# A nanobody against a *Spirodela intermedia* cystatin domain-containing protein

A tryptophan, with its broad indole ring, is the most distinctive residue of this site on the cystatin domain-containing protein of *Spirodela intermedia*.

Target sequence: MRTQLPSILLLLAVLSAVAFQSHATKGYPTPGWNRIKKVEDYHVQSIARFAVAEHNRQTGDKLEYVRIYRGYVDGQYYRLFIQATDQVKARKYEAVVFEKLWDKVRELVYFRSSS

Starting nanobody (VHH): QVQLVESGGGLVQAGGSLRLSCAASGITFSKYYMGWYRQAPGKERELVAGISSSGSLTYYADSVKGRFTISRDNAKNTVYLQMNSLKPEDTAVYYCAASGYDDDDEEYWGQGTQVTVSS

This is the structural model for those sequences.
């Protein structure tokens, strides 16, 4: 079995986002990200809280979710630009989450600093 | 007190239609995403259709796509399932469920309503 690639979280997130955007299904007009009009929506807010919580679980960080300032959706993938604090300063992050809502499945595809 | 009350079930001929309703009380309905599930005798309960709290996202099982339509009216605290072109294999008890978006949020279930589709 091959060993994991360096920075596997970043590589997986990049590969997943690119692969998903290229998986336009036949008969659908436009693959790609659509802007989320109301980021305050309960569903979208919950996805952002999950992204921060899962990042903390994976890395040992203790970030606290603050808010979403921009978001996009493409099929079952959410790309959220969020602020979170380490109790010193609120910083900006980009998170991509895959969700099968009614199956209760969420996966943090990728989480990185964005400013 | 949280209650989900299904109605609109009954006996219908194959090819016919039924409209199920699920009225919710005791929750802030607009915060919950809703699902219709069904269970036939000897089978596992399966998700038939789902709708997000705002109504902007829907899900349908492949077996019902194009025949069933889920909708909600948040002003009336009610979710609906319009069932067209019914088949005998749609015969089941249909349950309404309300779920919160966070992992620790509670999930509520109705008592179910029987749908029977005869040949």
């Amino acid at each position: 079995m091959r060993t994991q690639l360096p920075s596997i979280l970043l590589l997986l997130a990049v590969l997943s986002a690119v692969a998903f955007q290229s998986h336009a299904t036949k008969g659908y007009p436009t693959p790609g990200w659509n802007r989320i009009k109301k980021v305050e929506d309960y569903h979208v807010q919950s996805i952002a809280r999950f992204a921060v919580a899962e990042h903390n679980r994976q890395t040992g960080d203790k970030l606290e979710y603050v808010r979403i300032y921009r978001g996009y959706v493409d099929g079952q993938y959410y790309r959220l630009f969020i602020q979170a604090t380490d109790q010193v300063k609120a910083r900006k992050y980009e998170a991509v989450v895959f969700e099968k809502l009614w199956d209760k499945v969420r996966e943090l595809v990728y989480f990185r600093s964005s400013s | 007190q949280v209650q989900l009350v299904e109605s609109g079930g009954g006996l219908v001929q194959a090819g016919g239609s039924l409209r199920l309703s699920c009225a919710a009380s005791g929750i802030t309905f607009s915060k919950y995403y809703m699902g219709w599930y069904r269970q036939a005798p000897g089978k596992e309960r399966e998700l038939v259709a789902g709708i997000s709290s705002s109504g902007s996202l829907t899900y349908y099982a492949d077996s019902v796509k194009g025949r069933f339509t889920i909708s909600r009216d948040n002003a009336k605290n009610t979710v609906y399932l319009q069932m067209n072109s019914l088949k005998p294999e749609d015969t089941a008890v249909y349950y309404c469920a309300a779920s919160g978006y966070d992992d620790d949020d509670e999930e509520y279930w109705g008592q179910g309503t029987q749908v029977t589709v005869s040949s």

All structures and binding outcomes here are computed predictions rather than measurements. Numbering runs sequentially along each chain and follows no antibody scheme.

In the starting model, that tryptophan, target W102, lies against binder Y33, L47 and Y59, while binder K31 rests on target Y42. From CDR3, Y101 contacts target Y42, H43, S46 and L101, and binder D102 and E107 form salt bridges with target R49 and K104, respectively. Each variant is built on, and compared with, the best design so far, called the incumbent.

## CDR2 and CDR3 at the target surface

Engineered into the starting design, the T58→I mutation is predicted to tighten binding. In CDR2, the threonine has no persistent contact with the target, whereas isoleucine grazes target W102. Extra nonpolar surface beside the indole may help, although so light a contact is a thin explanation. This variant becomes the incumbent.

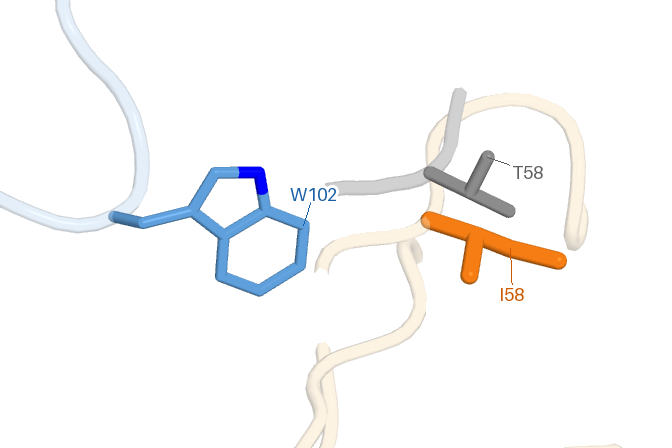
T58→I beside target W102, with the old side chain in gray, the new one in orange and target residues in blue. In every panel, a dashed line is a polar contact in that particular model; the text follows the consensus of the predictions, so the two can differ.

In this binder, Y101→D sharply reduces predicted binding. The tyrosine spans target Y42, H43, S46 and L101, and its backbone hydrogen-bonds to target S46 and R106. With aspartate, the binder cannot be placed reliably. A short, charged side chain probably cannot replace a ring that links these parts of the site. Y101 stays.

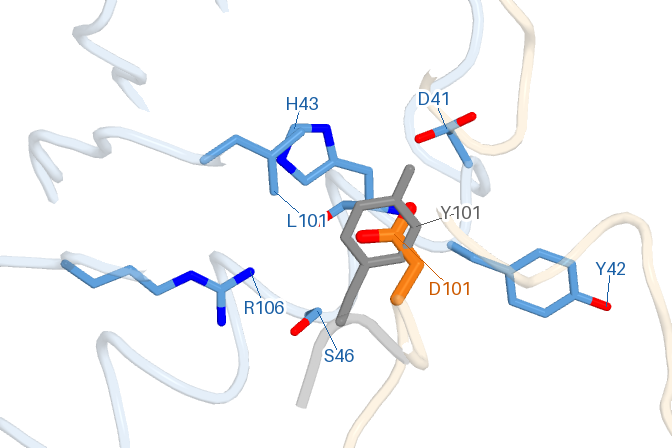
Y101→D laid onto the earlier pose, among target Y42, H43, S46, L101 and R106.

The modelled interface after T28→N + D104→Y is plausibly as stable as before. Binder position 28 makes no lasting contact either way. Unlike the aspartate, Y104 engages the target, hydrogen-bonding to E99 and R106 and lying along K104, V105 and R106. However, binder Y101 and D102 lose their hydrogen bonds to target S46, which may offset the gain. The pair is not adopted.

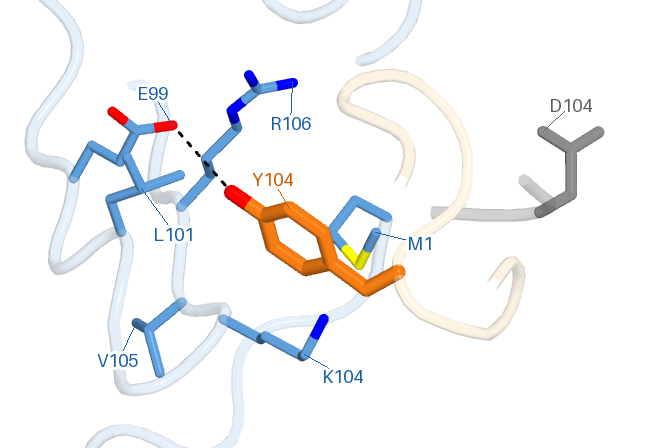
D104→Y near target E99, K104, V105 and R106, with the old binder laid onto the new pose.

## CDR2 and CDR1 around target D41 and W102

What S54→R + L57→Y produces is weaker predicted binding. Binder S54 only brushes target D41; arginine forms a salt bridge with it but also presses against the like-charged target K38. Binder L57 lightly touches target H43, Y78, L101 and W102, while tyrosine settles on the last two. The backbone of binder M34 gains a hydrogen bond to target W102. Charge repulsion or the bulkier ring could outweigh these additions, and the incumbent stands.

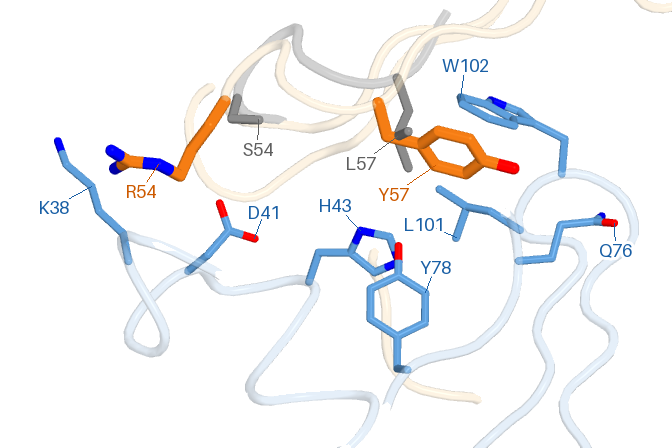
S54→R + L57→Y with target K38, D41, H43, Y78, L101 and W102.

Were the binder to take on K31→R + L57→N, the expected result would be essentially no change in binding. Arginine rests on target Y42 as lysine does. Asparagine exchanges the leucine's scattered light contacts for packing and a hydrogen bond with target W102. The mutations may each be neutral or may cancel, and the variant is set aside.

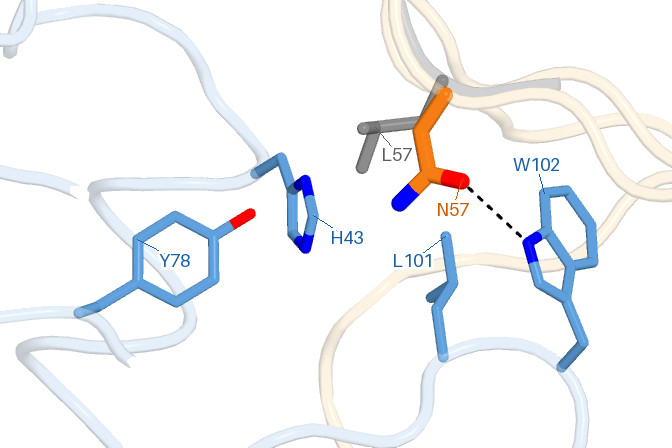
L57→N with target H43, Y78, L101 and W102.

Engineered into the incumbent, G50→Y + S53→R greatly loosens predicted binding. Binder G50 originally skims target W102, and binder S53 skims target D41; the variant has no dependable pose. A ring in place of glycine may take up room that the indole needs, but the arginine could also contribute. Neither is kept.

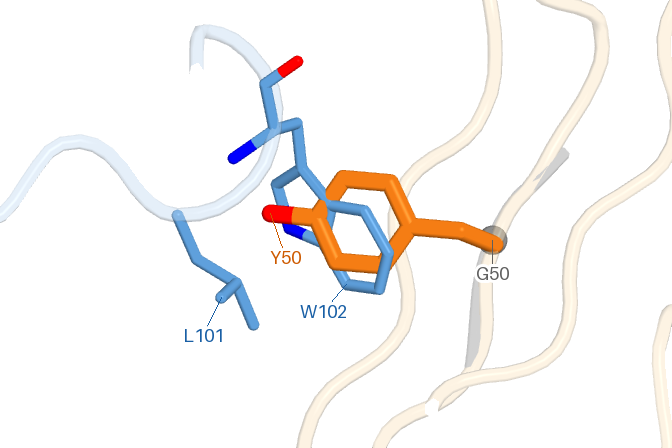
G50→Y laid onto the earlier pose, beside target L101 and W102.

In this binder, M34→V + G50→F + S54→N strongly reduces computed binding. Before mutation, binder M34 and G50 make glancing contact with target W102, and binder S54 with target D41. Afterward the complex cannot be modelled with confidence, and the variant is dropped. A second large loss with an aromatic residue at position 50 supports the crowding interpretation, though neither variant isolates it.

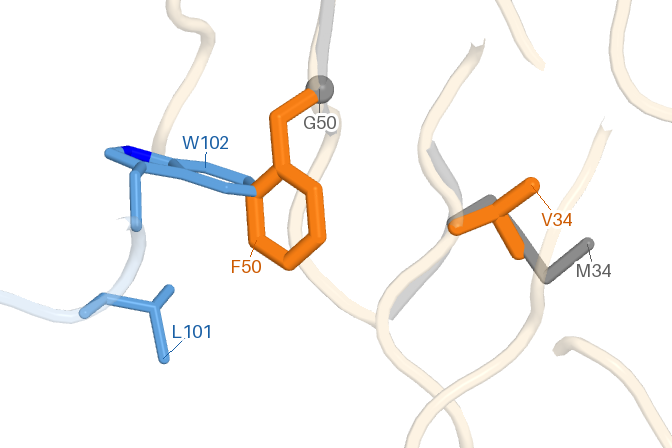
M34→V + G50→F laid onto the earlier pose, beside target L101 and W102.

## CDR3 along the target strand

With D104→Y alone, the modelled interface is plausibly as stable as before. The tyrosine again replaces an unengaged aspartate, lies along target K104, V105 and R106, and hydrogen-bonds to target E99 and R106, now adding a backbone hydrogen bond with target K104. Binder D102 gains a hydrogen bond to target Y42, but the bonds to target S46 again disappear. The wider footprint brings no predicted advantage, so binder D104 stays.

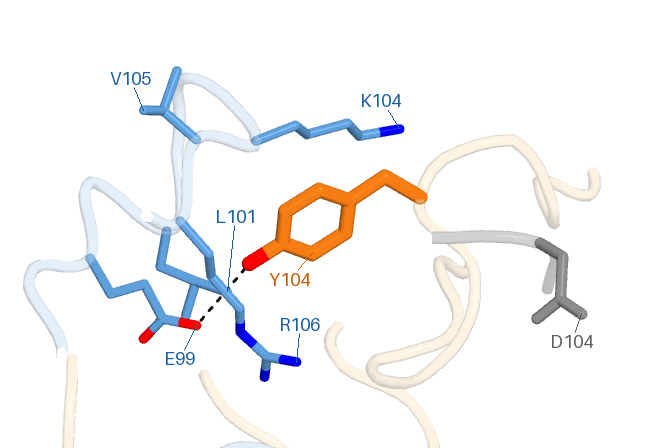
D104→Y near target E99, L101, K104, V105 and R106, with the old binder laid onto the new pose.

What E107→N produces is much weaker predicted binding. The salt bridge to target K104 becomes a hydrogen bond, and the asparagine also contacts target W102 and bonds to its backbone. The pose shifts: binder Y33, Y37 and S52 pick up target H43, W102 and D41, respectively, while binder Y59 leaves the indole and the bonds to target S46 are lost. The charge pair probably helps hold the binder in register, and E107 is retained.

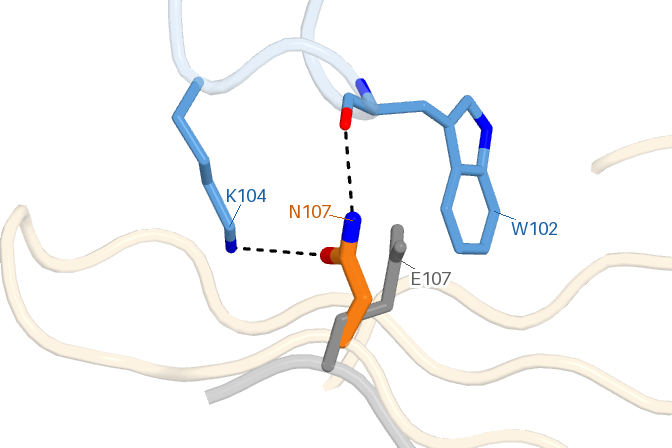
E107→N near target W102 and K104, with the old binder laid onto the new pose.

## CDR1 and the neighboring loops

Were the binder to take on T28→N + K31→R + S56→D, the predicted result would be an improvement in binding. R31 keeps the packing on target Y42 and adds a hydrogen bond to it, while binder positions 28 and 56 have no stable target contact before or after. The new bond may help, but T28→N and K31→R have each appeared in a neutral pair, so no single mutation can be credited. All three enter the incumbent.

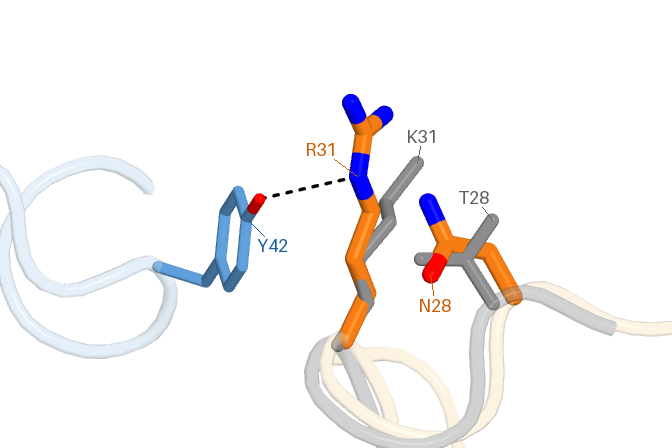
T28→N + K31→R with target Y42.

Engineered into this new incumbent, Y33→F + G100→P tightens modelled binding. Phenylalanine keeps the tyrosine's contacts with target L101 and W102 and also reaches target K104. Proline, like the glycine, makes no lasting contact. Binder Y37 gains a hydrogen bond to target K104, and binder D102 one to target Y42, as the bonds to target S46 lapse. Removing the hydroxyl may suit this largely nonpolar patch, and proline may stiffen CDR3, but their effects are not separated. Both are carried forward.

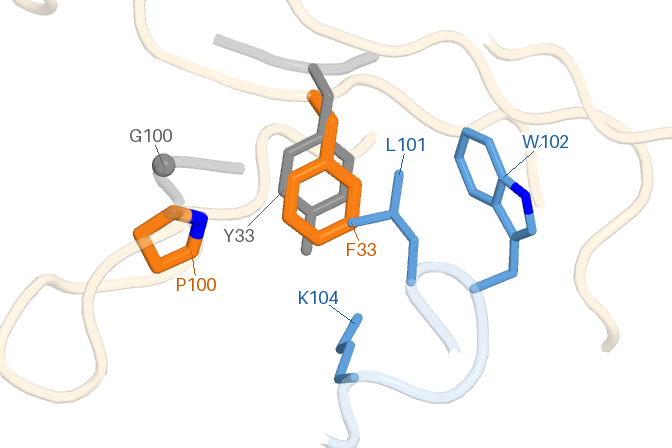
Y33→F + G100→P with target L101, W102 and K104.

## CDR2 and CDR3 facing the target helices

In this binder, L57→V reduces predicted binding. Valine sits against target W102 but gives up the leucine's light contacts with target H43, Y78 and L101, and binder Y37 loses its hydrogen bond to target K104. The longer leucine seems better able to span this space and is retained.

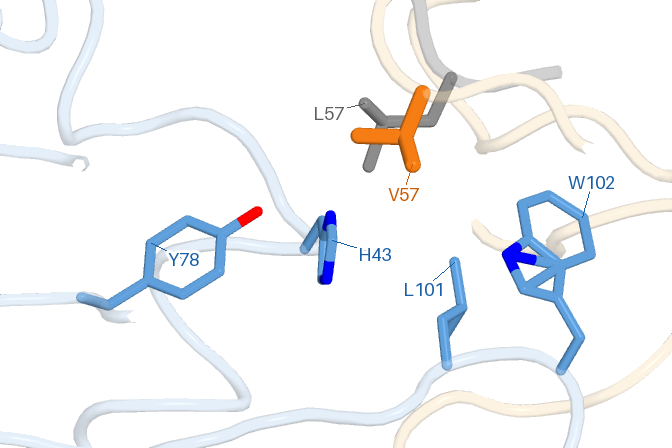
L57→V with target H43, Y78, L101 and W102.

The computed interface after D102→S is plausibly less stable. The binder's aspartate forms a salt bridge with target R49 and a hydrogen bond with target Y42, whereas serine holds no steady contact. It presumably lacks both the charge and the reach, and the incumbent is unchanged.

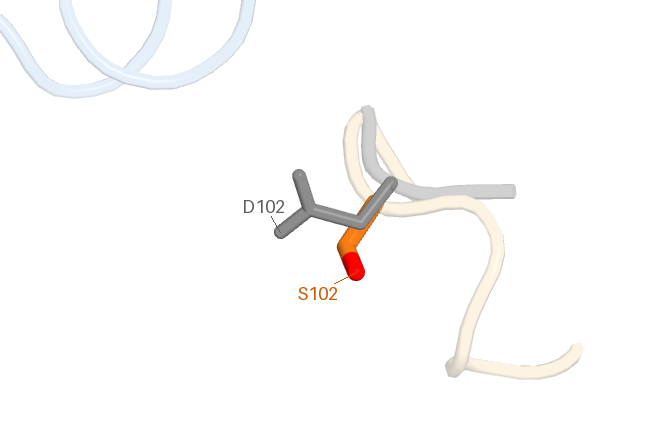
D102→S with the old binder laid onto the new pose and no target residue near enough to draw.

What L57→I + Y59→H + Y101→L produces is far weaker predicted binding. The mutations alter the light contacts of binder L57, the packing of binder Y59 on target W102, and the ring that spans target Y42, H43, S46 and L101. No trustworthy pose emerges to show which matters most, and all three are discarded.

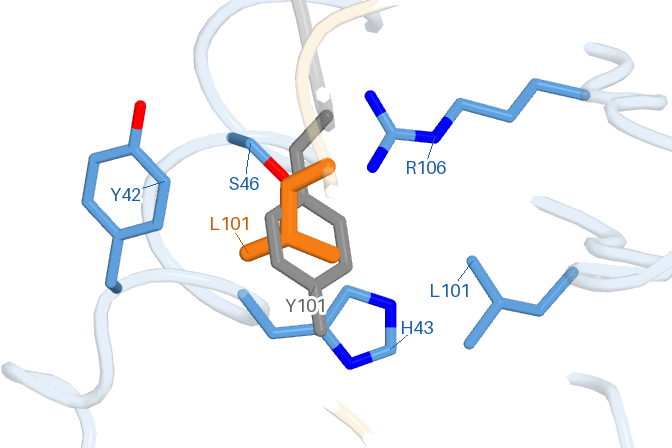
Y101→L with target Y42, H43, S46, L101 and R106.

Were the binder to take on Y101→V alone, the expected result would be a large loss of binding. The tyrosine's broad contact with the target helices gives way to a complex with no reliable placement. Taken with the aspartate and leucine variants, this suggests that the position needs the size and shape of tyrosine, and that hydrophobicity alone is insufficient. Y101 stays.

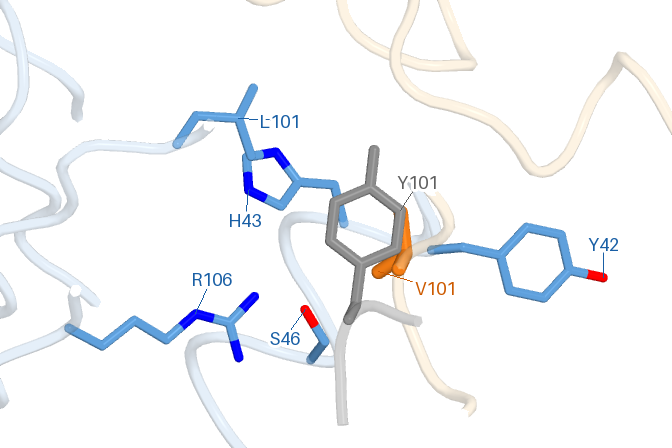
Y101→V with target Y42, H43, S46, L101 and R106.

Engineered into the incumbent, the L57→N mutation is predicted to loosen binding. Asparagine again trades the leucine's spread of contacts for packing and a hydrogen bond with target W102, and this time binder Y101 loses its packing on target Y42. The same mutation is tolerated alongside K31→R in the earlier variant, so its cost may be masked there or may depend on the surrounding sequence. Leucine is kept.

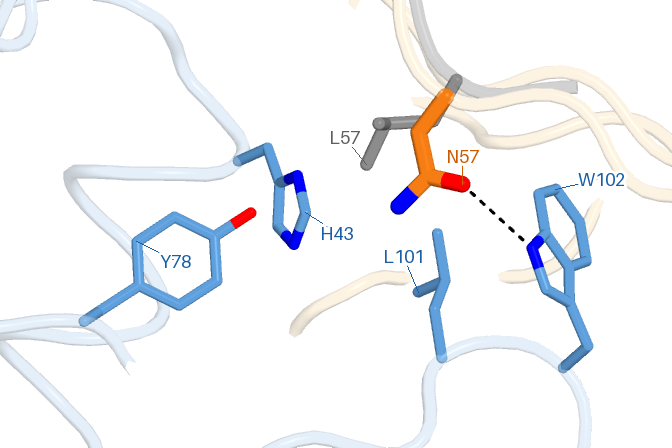
L57→N among target H43, Y78, L101 and W102.

## The surroundings of target H43 and L101

In this binder, S52→N + D103→F does not appreciably alter predicted binding. Binder position 52 exchanges faint contacts with target L101 and W102 for a hydrogen bond to target H43. Phenylalanine, replacing an unengaged aspartate, lies against target L101, K104, V105 and R106. Binder S54 also bonds to target D41, and binder L57 settles on target W102. These gains appear to be offset as binder D102 releases target Y42 and R49, and binder Y37 releases target K104. The incumbent stands.

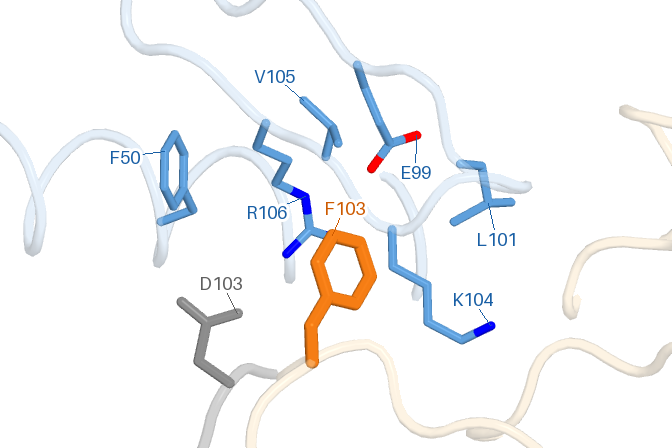
D103→F with target F50, E99, L101, K104, V105 and R106.

The modelled interface after I51→V + Y59→W is plausibly less stable. Valine loses the isoleucine's marginal contact with target W102. Tryptophan covers target H43 and L101 in addition to the indole contacted by the tyrosine, but the binder adopts a different pose. The larger ring may not fit the previous arrangement, although an effect of valine cannot be excluded. Neither is adopted.

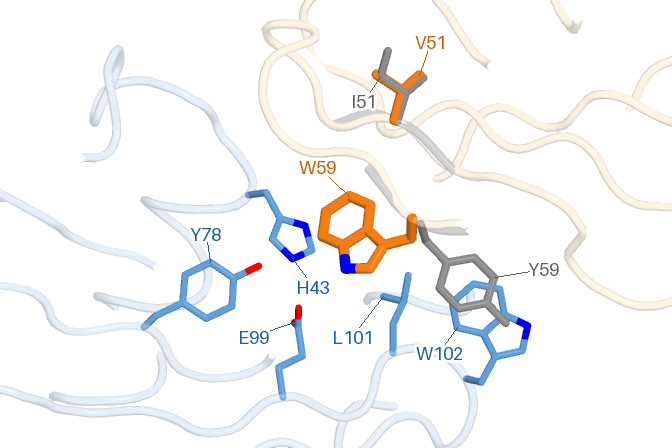
I51→V + Y59→W near target H43, L101 and W102, with the old binder laid onto the new pose.

## The whole interface

The best design carries T28→N + K31→R + Y33→F + S56→D + T58→I + G100→P. It is predicted to bind far better than the starting nanobody, and its interface is modelled with confidence.

Final sequence: QVQLVESGGGLVQAGGSLRLSCAASGINFSRYFMGWYRQAPGKERELVAGISSSGDLIYYADSVKGRFTISRDNAKNTVYLQMNSLKPEDTAVYYCAASPYDDDDEEYWGQGTQVTVSS

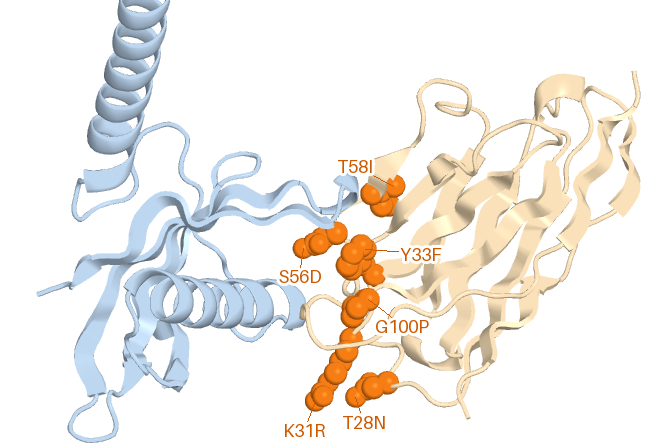
The final complex, with the target in pale blue, the binder in pale orange and side chains that differ from the start as orange spheres.

The predictions favor a binder that surrounds target L101 and W102 with aromatic and nonpolar side chains: F33 and Y59 for packing, L57 and I58 at the edge, and probably glycine at position 50 to leave room. They strongly favor tyrosine at binder position 101, across target Y42, H43, S46 and L101. Acidic residues are preferred at binder positions 102 and 107, opposite target R49 and K104. In the final model, binder Y37 also hydrogen-bonds to target K104, and binder R31 rests on target Y42 without its earlier hydrogen bond. The hydrogen bonds to target S46 appear dispensable.

The predictions disfavor smaller residues at binder position 101, removal of either acidic partner, and replacement of L57. They also disfavor combinations that put a ring at binder position 50, arginine at 54 or tryptophan at 59, although these mutations are never tested alone. Aromatic residues at binder positions 103 and 104 add contact with the target strand but, with existing polar contacts lost alongside, bring no predicted gain.